# Side-chain changes in a minibinder for a Dermacoccus TetR protein

An arginine stands out at the edge of a largely hydrophobic site on the target, a tetracycline repressor TetR C-terminal domain-containing protein from Dermacoccus. A 64-residue minibinder lays its second helix across this site. All structures and binding outcomes here are computed predictions, not assay results.

Target sequence: MFWEGIGQHLLRLDLTDRHRFQAVSAVVNYVVGMGAQMAIEQAPEPEPGENPDEMRERYLGEWADTWMQRDPEVFPFAHSMAPIFRDHDDFEQFVAGLDLILAGLERQAGLA

Starting binder: SLTREEFAESPRGLIEQLFDYAVDTFKKLVSIARKIMKSEGEEKEKLLEELAEVTDGFFVSLFQ

Modelled complex:
């Protein structure tokens, strides 16, 4: 059981029960949400002869091109992020987000 | 420096164990979800039960 398992790890840290409840919610929601997103992205209709890596590359490229077509004075962040989005790795993205959540937890536990 | 056992019980070691547990669960969840997307009938029902065990039922409602 994922929720209980995360919670049992949190019990071993010097945290308040309020912070433990908030942390388990953040971690579980992030992991489940990212897992669902990755499963859905693997589901787009492939073109004939397209393998999953080619489908992903096309999917990411189409979004990145859309962002580059927006007005950069209105959407400077989307313009800055388009090349990064085009070339990012899903697992690296998941790990980076998990690290951000756990850095917050480290601060609450007095480690940072 | 800390022994292996002392590190495992240290606050940093505990957070590393939490990280590893979350990563392992994520990989399992993605694998199950991808198989569900490609399955039907009895196979899909078995995979939905496995997903429910991993997620405490959270994901199962999205596929019903």
């Amino acid at each position: 059981m994922f929720w209980e398992g995360i919670g049992q790890h949190l019990l071993r840290l010097d945290l308040t029960d309020r912070h433990r409840f908030q942390a388990v919610s953040a971690v579980v929601n992030y992991v489940v949400g990212m897992g669902a997103q990755m499963a859905i992205e693997q589901a787009p209709e492939p073109e004939p002869g397209e393998n999953p890596d080619e489908m992903r590359e096309r999917y990411l490229g189409e979004w990145a091109d859309t962002w580059m077509q927006r007005d950069p004075e209105v959407f400077p962040f989307a313009h800055s992020m388009a090349p990064i989005f085009r070339d990012h790795d899903d697992f690296e993205q998941f790990v980076a987000g998990l690290d951000l959540i756990l850095a917050g937890l480290e601060r609450q536990a007095g480690l940072a | 420096s800390l022994t292996r056992e002392e590190f495992a019980e240290s606050p940093r070691g505990l957070i590393e164990q939490l990280f590893d547990y979350a990563v392992d669960t994520f990989k399992k969840l993605v694998s199950i979800a991808r198989k569900i997307m490609k399955s039907e009938g009895e196979e899909k029902e078995k995979l939905l039960e496995e997903l429910a065990e991993v997620t405490d039922g959270f994901f199962v409602s999205l596929f019903q």

Each variant changes the running best, which at first is the starting binder.

1. Could T25V cost the binder some of its grip on the target? No, the predicted grip stays about as before. Threonine and valine are similar in shape, and both rest against target F2 from the second helix, so the hydroxyl seems to add little. The change is not kept.

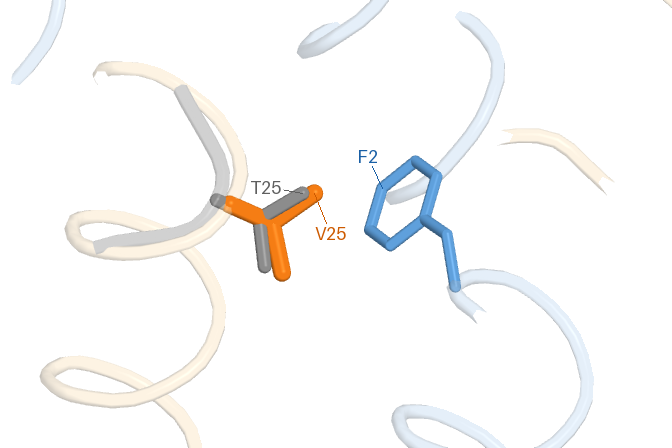
T25V beside target F2, with the old side chain in gray, the new one in orange and the target's residues in blue. These views use one predicted model apiece and draw its polar contacts as dashes; the description keeps to bonds found in a majority of the models.

2. Does Y21E/A22I enhance binding? No, predicted binding is essentially unaltered. Binder Y21 covers target F2, G5, I6 and H9, whereas glutamate keeps only H9, adding a hydrogen bond. Binder I22 retains target L98 and reaches I6 and V27, but binder E9 and Q17 lose their polar links to target R12. Gains and losses may cancel, and the pair is dropped.

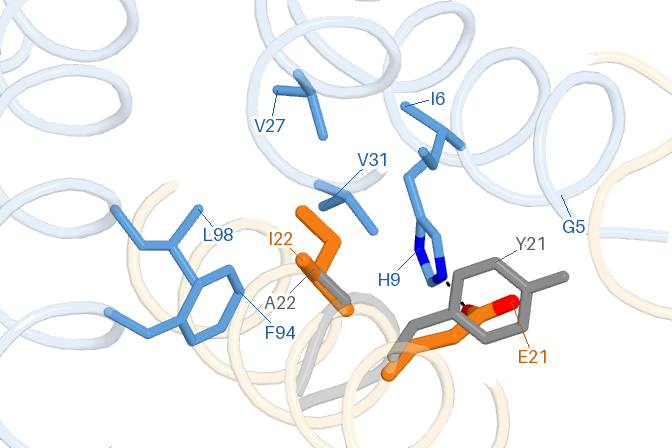
Y21E/A22I with nearby target residues, including I6, H9, V27 and L98.

3. What verdict would you give F19M/Y21N? Neutral; modelled binding is flat. Binder F19 touches target V95, L98 and L102, while methionine meets only L102, and binder N21 retains only target I6. Binder L18 trades target L102 for L10 and V27, perhaps compensating. Neither ring looks indispensable, but the starting binder stays.

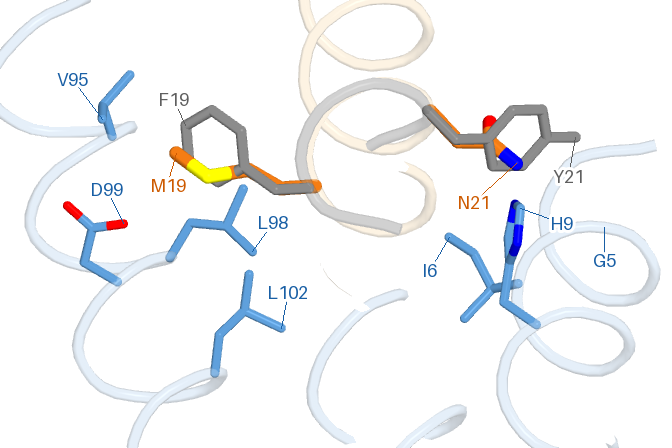
F19M/Y21N among target residues including I6, H9, V95, L98 and L102.

4. Is binding lower or higher after V54F/F59W? Neither; it is predicted to be essentially the same. In the third helix, binder V54 shares a backbone hydrogen bond with target F2, whereas phenylalanine only grazes M1 and F2. In the binder's tail loop, F59 leans on target V32, but tryptophan finds no lasting partner. The extra bulk is not kept.

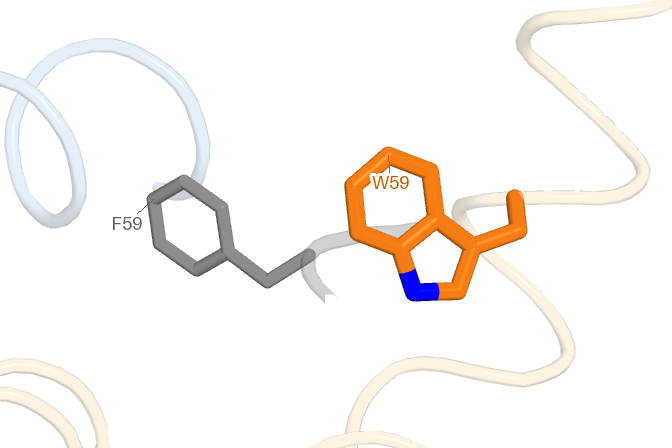
F59W, with the old binder laid onto the new pose and no target residue near enough to draw.

5. Is I15S/F26Y affinity-enhancing, affinity-reducing or affinity-neutral? Affinity-reducing, by prediction. Binder I15 nestles against target L13, L102 and E106; serine hydrogen-bonds to E106 but abandons both leucines. Further along the second helix, binder Y26 keeps target M34, G35 and F94 but loses V31 and M38. Lost hydrophobic packing is a likely cause, at either position or both, and the pair is discarded.

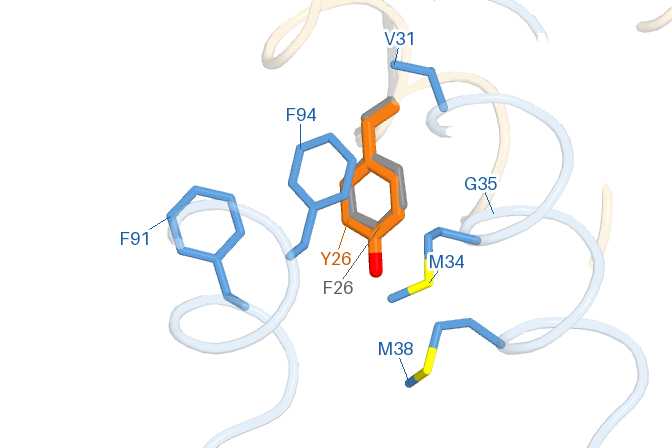
F26Y with target V31, M34, G35, M38, F91 and F94.

6. Does I15R/Q17Y raise, lower or preserve binding? It lowers predicted binding and is dropped. The changes remove the isoleucine lying against target L13 and L102 and the glutamine bonded to target R12. The variant cannot be placed reliably on the target, so its contacts offer no explanation.

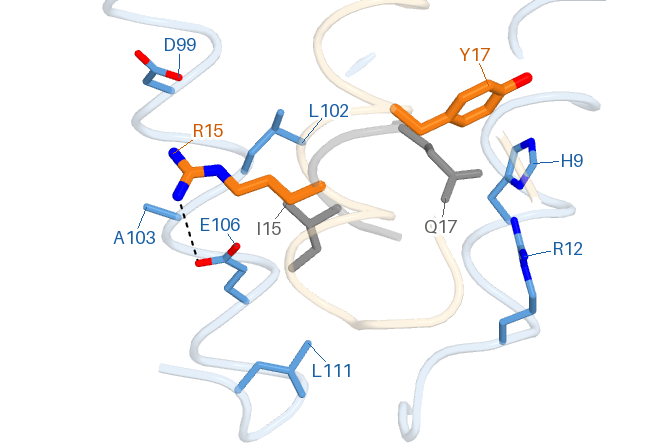
I15R/Q17Y with target residues including H9, R12, L102 and E106.

7. Could R34K loosen the binder's grip? No, the computed grip is much as before. Late in the second helix, binder R34 lies against target A39 and Q42, while the shorter lysine just brushes A39. Binder F26 also picks up target F91. The arginine's contacts appear to matter little, but it stays in place.

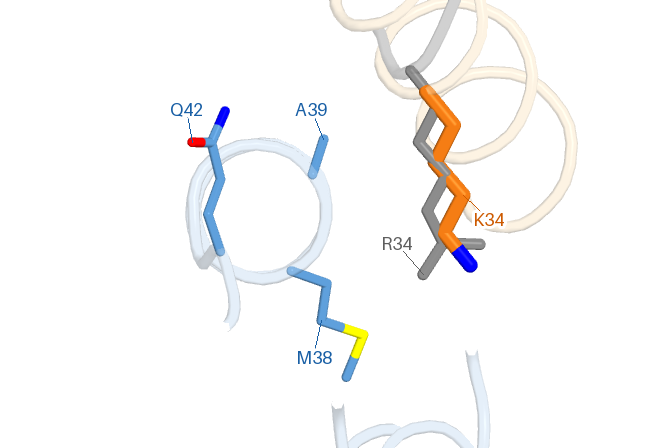
R34K near target M38, A39 and Q42.

8. Does the F19R variant enhance binding? Yes, it enhances predicted binding and becomes the running best. Arginine gives up the ring's contacts with target V95 and L98, stays against L102 and forms a salt bridge with D99. Binder F26 also gains target F91. Position 19 may suit a long side chain with a polar tip, although this variant cannot show that the bridge itself matters.

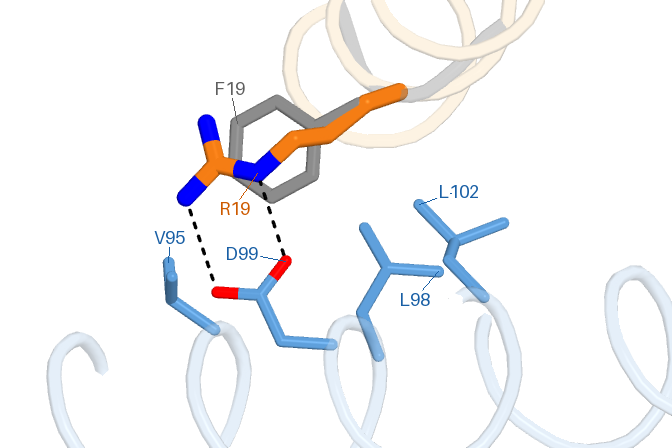
F19R beside target V95, L98, D99 and L102.

9. What verdict would you give F26D? Unfavourable; expected binding goes down. Binder F26 sits among target V31, M34, G35, M38, F91 and F94, of which aspartate reaches only M38 and F94. A small, charged group probably underfills this pocket and pays to shed its water. New contacts from binder L18, R34 and M37 do not make up for it, so F26 stays.

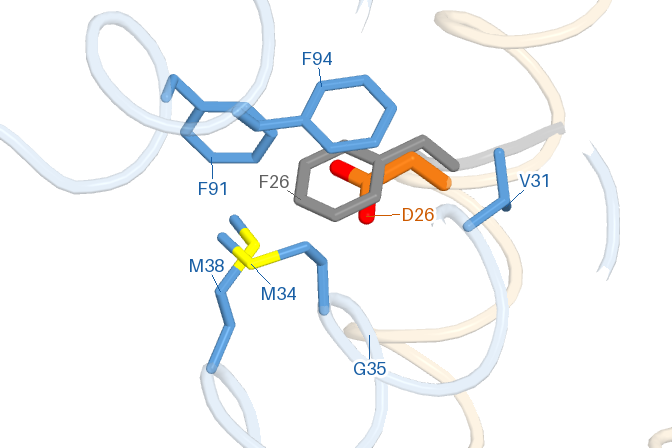
F26D amid target V31, M34, G35, M38, F91 and F94.

10. Is binding lower or higher after L14I/F58R? Higher in the prediction, and both changes carry forward. Early in the second helix, binder I14 keeps the leucine's contacts with target R12 and L13 and adds H9. In the tail, binder F58 only skims target V32, whereas arginine lies on V28 and hydrogen-bonds to N29. Binder A8 and D56 also gain hydrogen bonds, to target R12 and F2 respectively. Neither change can be credited alone.

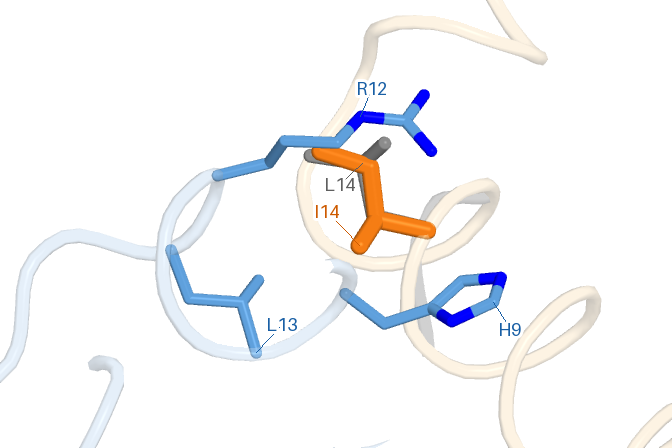
L14I next to target H9, R12 and L13.

11. How would you categorise the effect of Y21Q on affinity? Affinity-neutral, as computed. Like the tyrosine, glutamine touches target F2, G5 and I6, and it replaces packing against H9 with a hydrogen bond. Binder L18 gains target V27. The exchange looks roughly even in this design, and the running best keeps Y21.

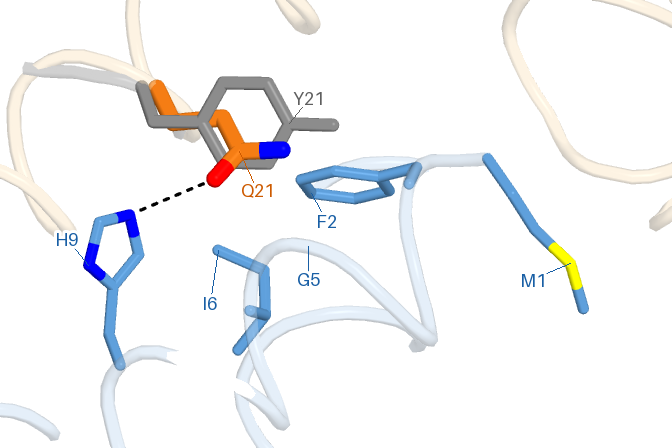
Y21Q with target M1, F2, G5, I6 and H9.

12. Does T25L/L29K raise, lower or preserve binding? It lowers predicted binding sharply and is discarded. Binder position 25 still touches target F2, and position 29, a helical turn on, still meets target V32 and G35. However, binder L18, V30 and R34 lose target L10, G35 and A39 respectively. Lysine may bury a charge against a nonpolar surface, or the larger leucine may shift the helix; the contacts do not settle which.

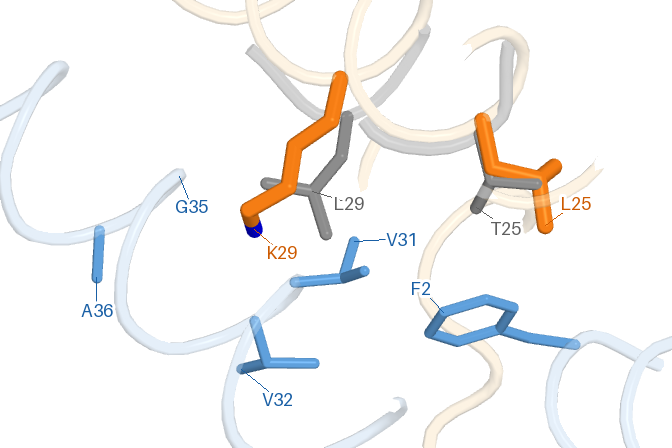
T25L/L29K with target F2, V31, V32, G35 and A36.

13. Could A33G/F59L cost the binder some grip? No, the modelled grip tightens, giving a new running best. Late in the second helix, glycine grazes target A39 just as alanine does. Binder L59 has no stable contact to replace the ring's hold on target V32, while binder R58 loses its hydrogen bond to target N29 and binder F63 leaves target A36. The contacts do not explain this gain.

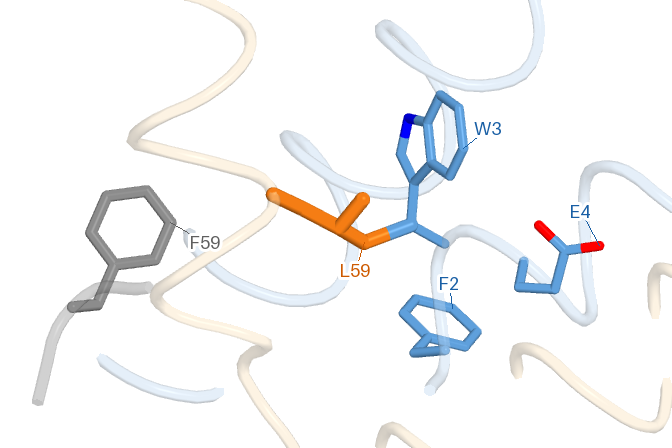
F59L with target F2, W3 and E4, the old binder overlaid on the new pose.

14. Does R19E enhance binding? No, predicted binding is about the same, and R19 stays. Glutamate still rests on target L102, but puts a negative charge near target D99 where arginine makes a salt bridge. Tolerance of this reversal suggests that the bridge contributes little, and that a long polar side chain of either charge can serve.

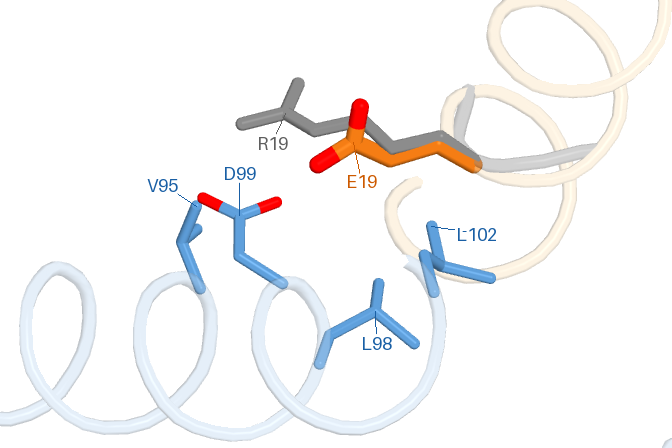
R19E beside target V95, L98, D99 and L102.

15. What verdict would you give Y21Q now that A33G/F59L is present? Favourable; predicted binding goes up, and the change is kept. Glutamine again retains target F2, G5 and I6 and hydrogen-bonds to H9, and binder L18 again gains target V27. This time binder T25 also reaches target V31, and binder F63 regains target A36. Since the local contacts match variant 11, the benefit may depend on the rest of the binder.

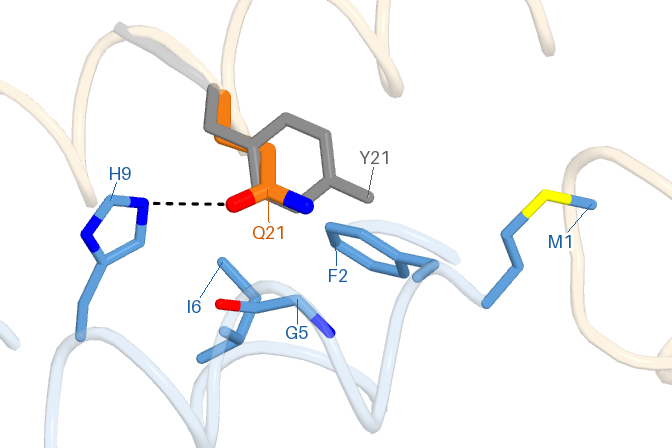
Y21Q alongside target M1, F2, G5, I6 and H9.

16. Is binding lower or higher after R12L/F26Y? Neither; computed binding hardly moves, and the pair is set aside. Near the start of the second helix, binder R12 forms a salt bridge with target E106 and a hydrogen bond to the L111 backbone; leucine merely touches both residues. Binder Y26 keeps target M34, G35, F91 and F94 but loses M38. Tyrosine seems tolerable, which hints that I15S drives the loss in variant 5.

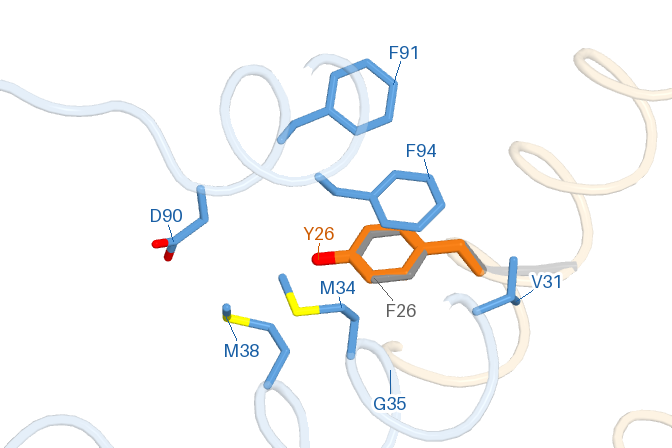
F26Y among target residues including M34, G35, M38, F91 and F94.

17. Is L18S/D56Y affinity-enhancing, affinity-reducing or affinity-neutral? It is predicted to be strongly affinity-reducing and is dropped. From the second helix, binder L18 fits among target I6, H9, L10 and V27, but serine reaches only H9. In the tail, binder D56 hydrogen-bonds to the backbone of target F2 and W3, while tyrosine scarcely meets M1. A hydrophobic anchor and a polar one vanish together, so either could account for the loss.

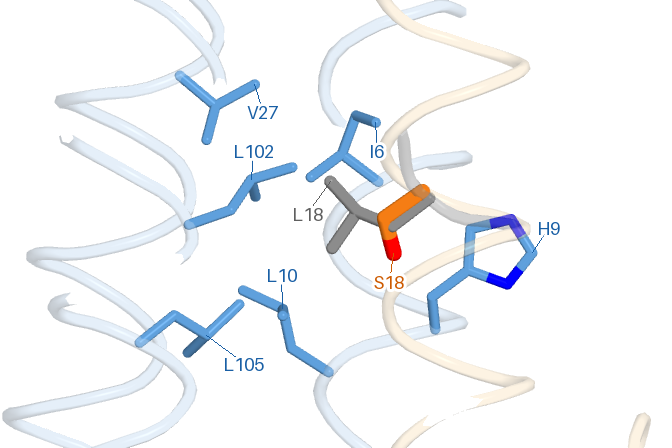
L18S with target I6, H9, L10, V27, L102 and L105.

The best design overall is variant 15, which carries L14I/F19R/Y21Q/A33G/F58R/F59L and is predicted to bind far better than the start.

Final binder: SLTREEFAESPRGIIEQLRDQAVDTFKKLVSIGRKIMKSEGEEKEKLLEELAEVTDGRLVSLFQ

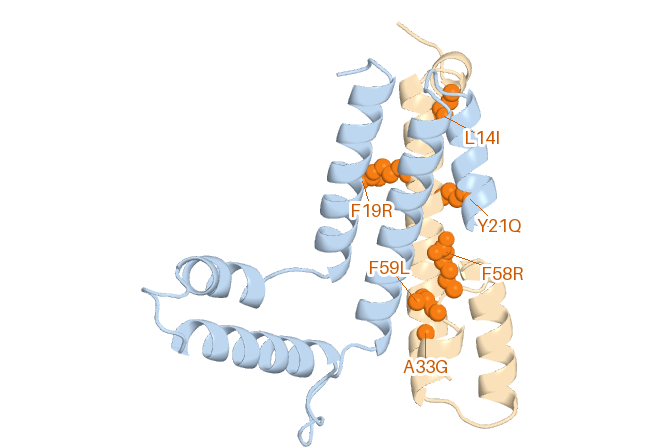
The whole final complex, with the target in pale blue, the binder in pale orange and side chains that differ from the start as orange spheres.

Against this target, the predictions favour a hydrophobic stripe along the binder's second helix: I15 against target L13 and L102, L18 against target I6, L10 and V27, an aromatic ring at 26 among target M34, F91 and F94, and L29 over target V32 and G35. Of these positions, only 26 is changed alone, so the case for the others rests on pairs.

Around the stripe, they favour polar binder residues: a long charged side chain at 19, glutamine at 21 beside target H9 in the final context, and D56 against the target's N-terminal backbone. Binder I14 with R58, and G33 with L59, are favoured as pairs. Valine at 25 and lysine at 34 are tolerated.

They weigh against aspartate at binder position 26 and, on paired evidence, against serine or arginine at 15, serine at 18 with tyrosine at 56, and leucine at 25 with lysine at 29. Keeping the hydrophobic stripe filled and uncharged appears to matter more than keeping any one salt bridge.